The target is a Rap1a immunity protein domain-containing protein from Hyphomicrobiales, possibly just one domain of it: MCAVAPALIGMLASAPAQGRLDDTSDKRSGHGLVRACEAEQAAAASWCAAYLMGIADTLTAFGEGGHKGGLCGAAYQIEDLGETFLTWMRKHPQFLDLDMLAGASLALRERWPCR

The starting binder is a nanobody (VHH): QVQLQESGGGLVAAGGSLRLSCAASGNTSSINVLGWYRQAPGKERELVASIFVEGLPSYADSVKGRFTISRDNAKNTVYLAMASLKPEDTAVYYCAAIALEPTEDDPDAVETKDYWGQGTQVTVSS

Predicted structure:
């Protein structure tokens, strides 16, 4: 049986994949995490939720242990983490050039502060 | 309120070194990130380096390998060690602090506040 092969493969004409693993400056910056979170809002697979959940879990453990630098009272759905981060970054664009942990941690700690 | 005071700037020949210091005072327990920005004449202020109170330093590409940010938590002081200085490093260098502080309207809520020093001039002669 003859297979019908499409002559045009549009997937290869698109922009190169974002966030190559060996290019750390964009990957570690707030720009990189913003792109990952925006991709997930557009239903594309990315790493935003995984990264933010790891930070949120770690900071919650510290906050519940009495450290003011953690999160307290956090009860979130995974989708809430990306939206919290993106909303915060729109208000604080100077964090786009800092390490992604800076904006991520401040966004979460502002949303779920410890007394 | 957080106050920041820079020191250590000056005139240095190309290839030389300087060490900037930034002493923080006031409500320093609210500080989360410390950093250095610079502004050359006619240019926009740009990030040079940042460091979390507990964490990882980050650098602009133009200074990687030449500049080192560090901190002394006991003294509430952040340092910028600058080596292999070039004339294009000439600028006013500003210390900046990012703090989470209680809001005025709701003391159970917090907001992010930025604090800036007055700046210190670094001039690199060719």
């Amino acid at each position: 049986m003859c297979a019908v092969a499409p002559a045009l493969i549009g997937m290869l004409a698109s922009a190169p994949a974002q966030g190559r693993l060996d290019d750390t400056s964009d990957k570690r910056s707030g720009h990189g995490l913003v792109r990952a979170c925006e991709a997930e809002q557009a239903a594309a697979a990315s790493w935003c939720a995984a990264y933010l959940m790891g930070i949120a879990d770690t900071l919650t453990a510290f906050g519940e242990g009495g450290h003011k630098g953690g999160l307290c009272g956090a009860a979130y759905q995974i989708e809430d983490l990306g939206e919290t981060f993106l909303t915060w970054m729109r208000k604080h664009p100077q964090f786009l050039d800092l390490d992604m942990l800076a904006g991520a941690s401040l966004a979460l700690r502002e949303r779920w502060p410890c007394r | 309120q957080v106050q920041l005071q820079e020191s250590g700037g000056g005139l240095v020949a190309a290839g030389g070194s300087l060490r900037l210091s930034c002493a923080a005072s006031g409500n320093t327990s609210s500080i989360n990130v410390l950093g250095w920005y610079r502004q050359a004449p006619g240019k926009e202020r740009e990030l040079v380096a940042s460091i979390f109170v507990e964490g990882l330093p980050s650098y602009a590409d133009s200074v990687k390998g030449r500049f080192t940010i560090s901190r002394d938590n006991a003294k509430n002081t952040v340092y910028l060690a600058m080596a292999s200085l070039k004339p294009e490093d000439t600028a006013v260098y500003y210390c900046a602090a990012i703090a989470l502080e209680p809001t005025e309207d709701d003391p159970d809520a917090v907001e992010t506040k930025d604090y800036w020093g007055q700046g210190t001039q670094v001039t690199v002669s060719s």

The site combines helical target residues, including Trp88, Leu101, Ala102, Leu106, Arg109 and Glu110, with neighbouring loops. In the nanobody's CDR1, Asn32 rests on target Leu106 and hydrogen-bonds to Arg109. Framework Leu47 lies against target Asp97 and Leu98, and CDR2 Phe52 covers Leu101 and Ala102. In CDR3, Ile98 meets target Phe95, Leu100 meets Leu106 and Arg109, and Val110 meets Glu110 and Pro113. Binder Thr112 touches target Trp88 and His92 and makes a backbone hydrogen bond to Glu110, while binder Asp114 hydrogen-bonds to target Gln94.

All structures here are predicted, and each mutation's effect is judged from the computed interface rather than measured.

The first variant, S58N in CDR2, leaves predicted binding about the same. Serine only grazes target Asp99, whereas asparagine settles against it, but the closer contact brings no evident advantage. The starting design remains the running best.

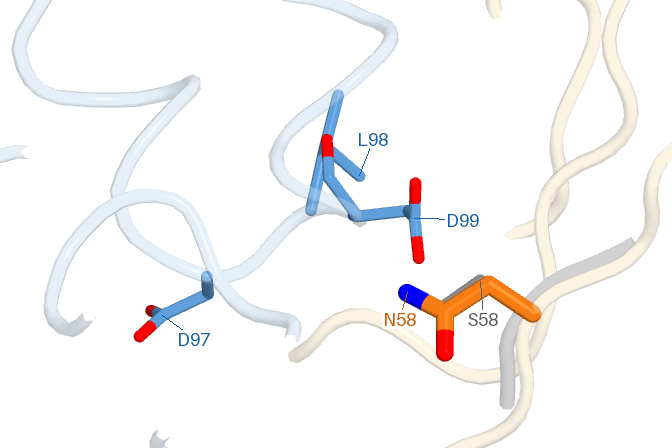
S58N is shown near target Asp97, Leu98 and Asp99, with the old side chain gray, the new one orange and target residues blue. Throughout, dashed lines are the polar contacts of just the one model drawn; the text follows the consensus of the predictions, so the two can differ.

L100R in CDR3 is predicted to diminish binding. Leucine lies against target Leu106 and Arg109, and with arginine the nanobody has no reliable placement. A positive charge probably suits neither the nonpolar Leu106 nor the positive Arg109.

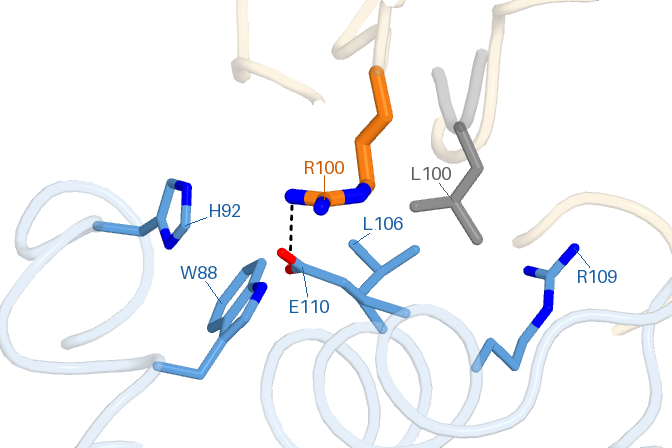
L100R is shown with target residues including Leu106, Arg109 and Glu110.

A variant pairing N32Q in CDR1 with T112N in CDR3 comes out behind in the prediction. Both original residues supply packing and a hydrogen bond, but the new complex is too uncertain to show what replaces them. Neither mutation can be blamed alone.

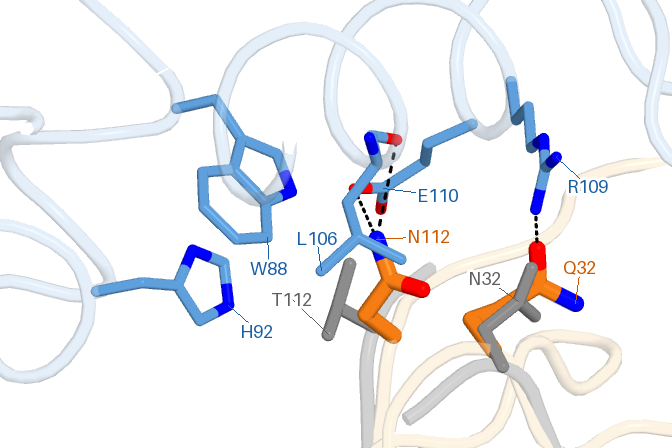
N32Q and T112N appear with target Trp88, His92, Leu106, Arg109 and Glu110.

With S50K in CDR2, the modelled interface deteriorates. The small serine just reaches target Leu98, and the lysine variant finds no dependable pose. A long, charged side chain may be hard to accommodate beside that leucine.

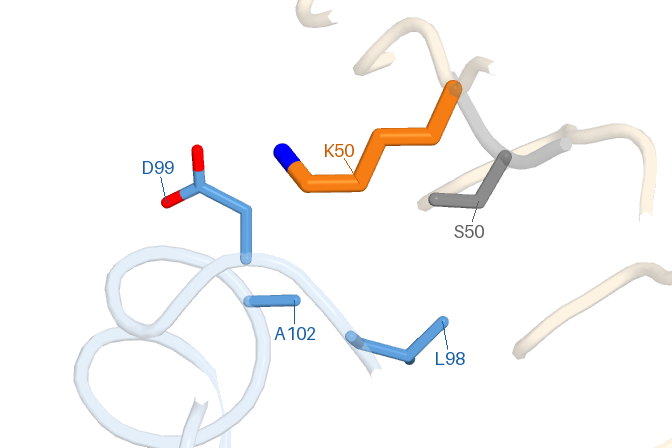
S50K is shown beside target Leu98, Asp99 and Ala102.

Combining N32Q with F52L in CDR2 is predicted to boost binding. Binder Gln32 keeps the contact with target Leu106 and the hydrogen bond to Arg109, and now also lies along that arginine, as its extra length may allow. Binder Leu52 covers target Leu101 and Ala102, as phenylalanine did. Elsewhere, binder Asp108 gains a salt bridge to target Arg115. The credit cannot be divided between the mutations, and both enter the running best.

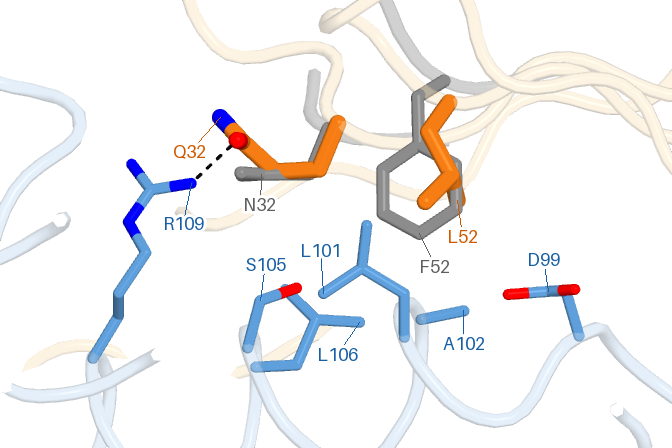
N32Q and F52L appear with target residues including Leu101, Ala102, Leu106 and Arg109.

The CDR2 mutation L56D comes out behind this new running best in the prediction. Leucine sits against target Leu101, while aspartate holds no consistent contact. A carboxylate is likely a poor partner for that nonpolar side chain.

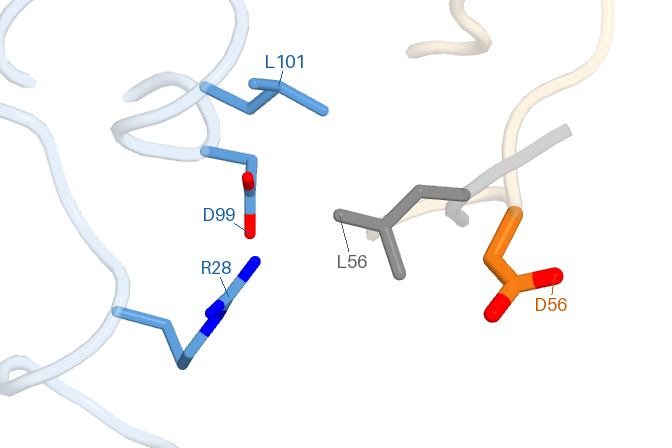
L56D is shown near target Arg28, Asp99 and Leu101.

At the same position, L56P comes out about level in the prediction. Proline only brushes target Asp99 and Leu101, so looser packing alone seems tolerable, which suggests that aspartate's charge was part of its cost. Leucine stays.

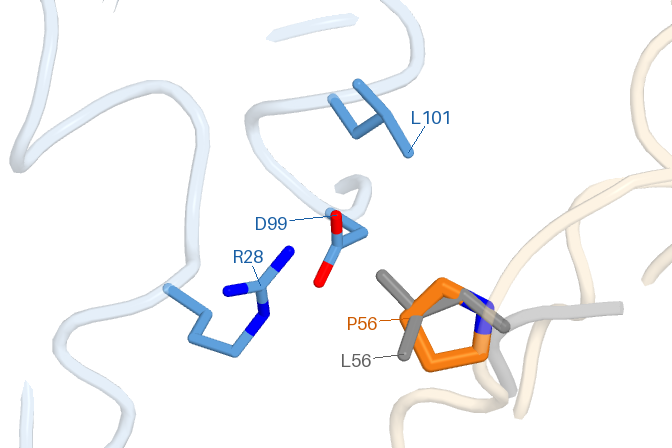
L56P is shown near target Arg28, Asp99 and Leu101.

When E111H and T112N are made together in CDR3, the modelled interface deteriorates. Binder residue 111 scarcely meets target Glu110 in either form. Binder Thr112 rests on target Trp88 in the running best, and asparagine keeps that contact while adding Leu106 and a hydrogen bond to Glu110. These contacts do not explain the decline.

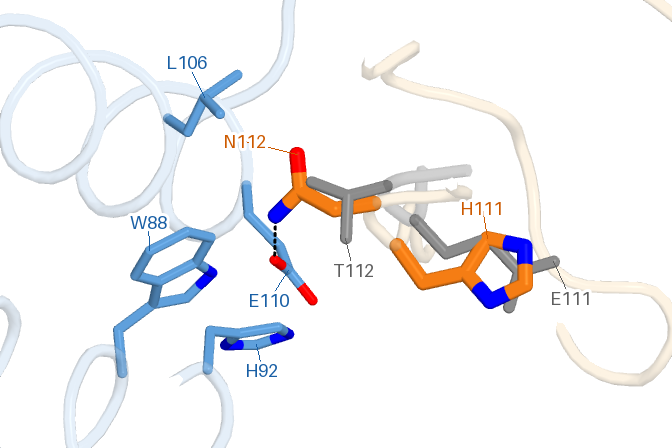
E111H and T112N appear with target Trp88, His92, Leu106 and Glu110.

D114L in CDR3 is predicted to boost binding greatly. In the running best, the aspartate makes only glancing contact with target Gln94, whereas leucine lies against Phe95. Packing spreads elsewhere too: binder Val33 gains target Leu106, and binder Ile98 gains target Leu98 and Leu106. Exchanging a little-used charge for a nonpolar group beside an aromatic ring appears to seat the nanobody better across this hydrophobic patch. The mutation is carried forward.

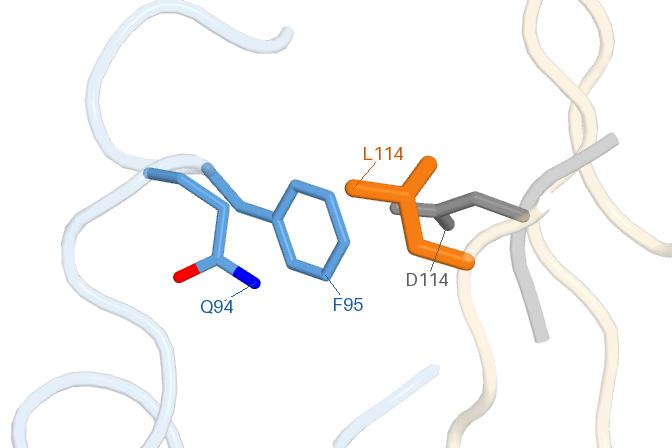
D114L is shown beside target Gln94 and Phe95.

The variant L52Q falls far behind in the prediction. Binder Leu52 now rests on target Ala102, and glutamine reaches both Leu101 and Ala102, while binder Thr112 gains Trp88. However, binder Val33, Leu56 and Ile98 lose their contacts with target Leu106, Leu101 and Leu98, respectively. A polar amide on this nonpolar surface may unsettle the surrounding packing.

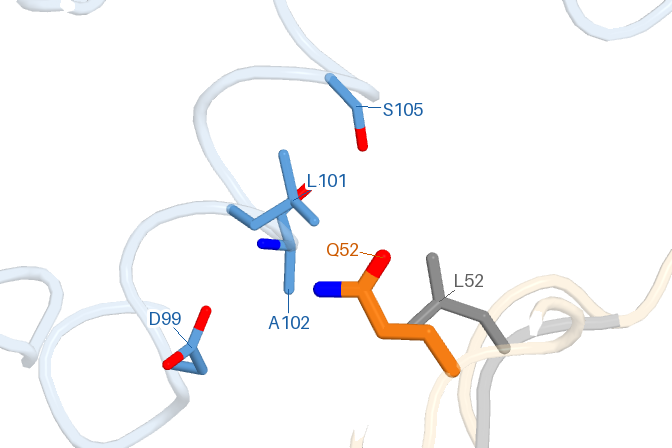
L52Q is shown with target Asp99, Leu101, Ala102 and Ser105.

With L56F, the modelled interface improves. Phenylalanine retains leucine's contact with target Leu101 and extends to Arg28, and binder Thr112 regains its backbone hydrogen bond to target Glu110. The broad ring plausibly offers a surface for the arginine while still suiting the leucine. L56F joins the running best.

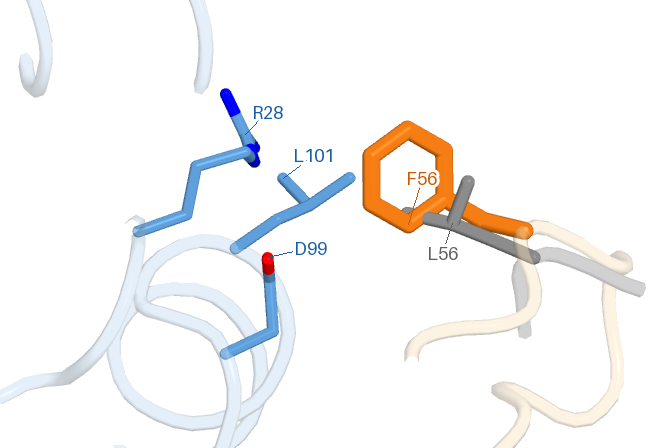
L56F is shown near target Arg28, Asp99 and Leu101.

Together, S50R and F56V are predicted to diminish binding sharply. Before the change, binder Ser50 skims target Leu98 and binder Phe56 spans target Arg28 and Leu101. Afterwards the nanobody cannot be placed with confidence. A bulky charge at position 50, the missing ring at position 56, or both could be responsible.

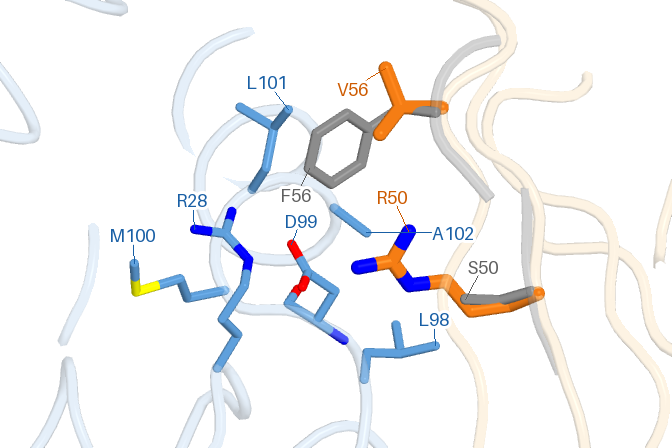
S50R and F56V are laid onto the earlier design's pose, near target Arg28, Leu98 and Leu101.

The pair S50D and L100Y comes out far behind in the prediction. Aspartate puts a charge where serine borders target Leu98, and tyrosine replaces a leucine nestled against target Leu106, Arg109 and Glu110. No trustworthy pose emerges, and the two effects cannot be separated.

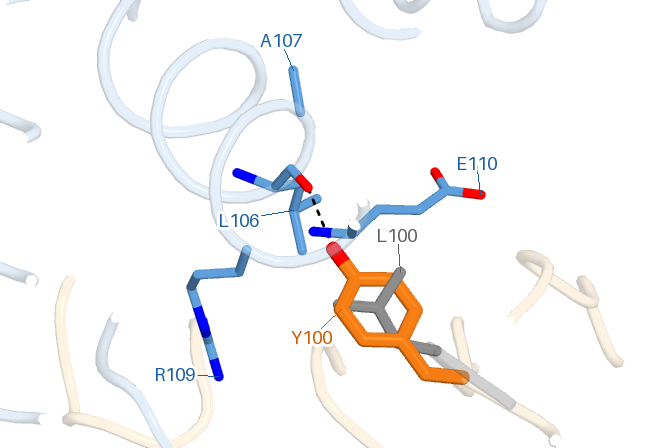
L100Y is shown with target Leu106, Ala107, Arg109 and Glu110.

With E54N in CDR2, the modelled interface deteriorates severely. Glutamate forms a salt bridge with target Arg109, while the shorter, neutral asparagine has no lasting partner. Although binder Thr112 gains target Trp88, binder Val33, Phe56 and Leu100 lose target Leu106, Arg28 and Glu110, respectively. The salt bridge thus seems to help hold the wider interface in place.

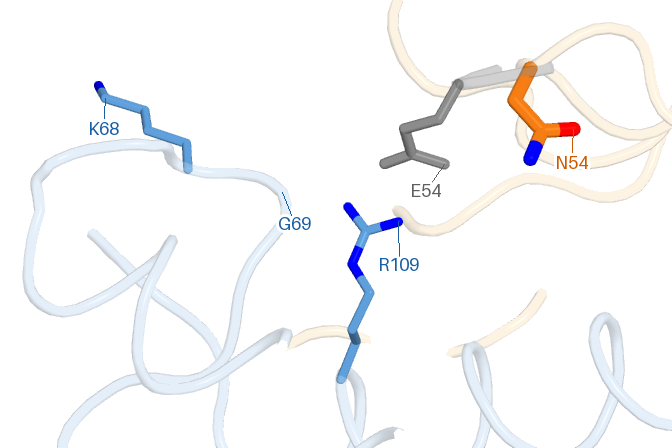
E54N is shown with target Lys68, Gly69 and Arg109.

S58G makes little difference to predicted binding. Serine by now rests against target Asp99, and glycine gives up that contact. As with S58N, the result suggests that this side chain contributes little. The running best keeps serine.

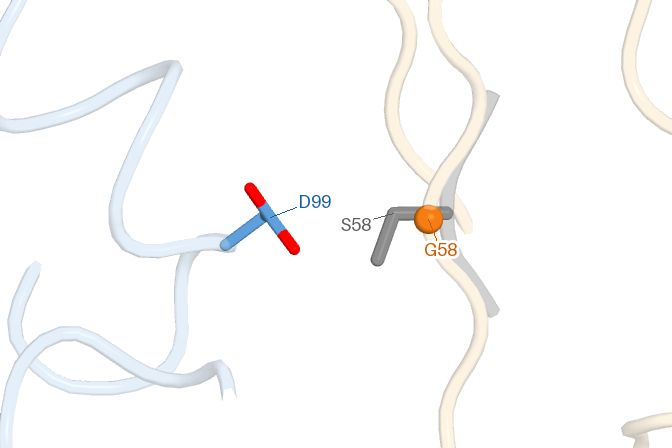
S58G is shown beside target Asp99.

L100E is predicted to diminish binding greatly. Leucine's packing against target Leu106, Arg109 and Glu110 gives way to a carboxylate close to the like charge of Glu110. Binder Val33 and Ile98 both lose target Leu106, and the salt bridge from binder Asp108 to target Arg115 disappears. Repulsion probably contributes, but since arginine also fared poorly here, the loss of a nonpolar side chain is the likelier common cause.

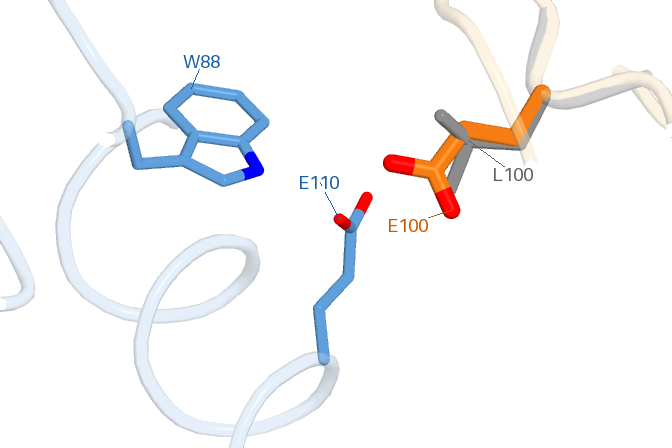
L100E is shown with target Trp88 and Glu110, with the old binder laid onto the new pose.

The best design overall carries N32Q, F52L, L56F and D114L, and comes out far ahead of the start in the prediction, with a confidently modelled interface: QVQLQESGGGLVAAGGSLRLSCAASGNTSSIQVLGWYRQAPGKERELVASILVEGFPSYADSVKGRFTISRDNAKNTVYLAMASLKPEDTAVYYCAAIALEPTEDDPDAVETKLYWGQGTQVTVSS

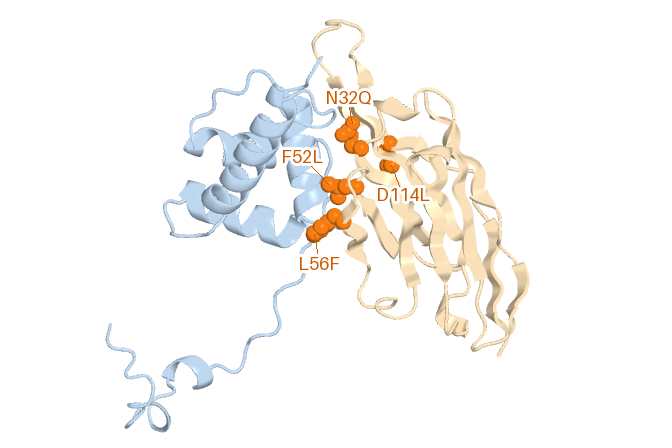
The whole final complex is shown with the target pale blue, the binder pale orange and side chains that differ from the start as orange spheres.

Against this target, the predictions favor nonpolar cover over Phe95, Leu98, Leu101, Ala102 and Leu106. On the binder, that means leucine at 114 and 100, a nonpolar residue such as leucine at 52, and preferably an aromatic ring at 56 that also reaches target Arg28. Binder Val33, Leu47 and Ile98 complete this surface in the model, though they are not varied.

Among polar contacts, the predictions most clearly favor binder Glu54 opposite target Arg109. Binder Gln32 also hydrogen-bonds to that arginine, Asp108 pairs with target Arg115, and Thr112 hydrogen-bonds to target Trp88 and Glu110, although their individual worth is untested. Binder position 58 is tolerant, while position 50 seems safest as a small, neutral serine. The changes to avoid are a charge of either sign at 100, aspartate at 56 or 114, glutamine at 52, lysine at 50, and loss of the acidic side chain at 54.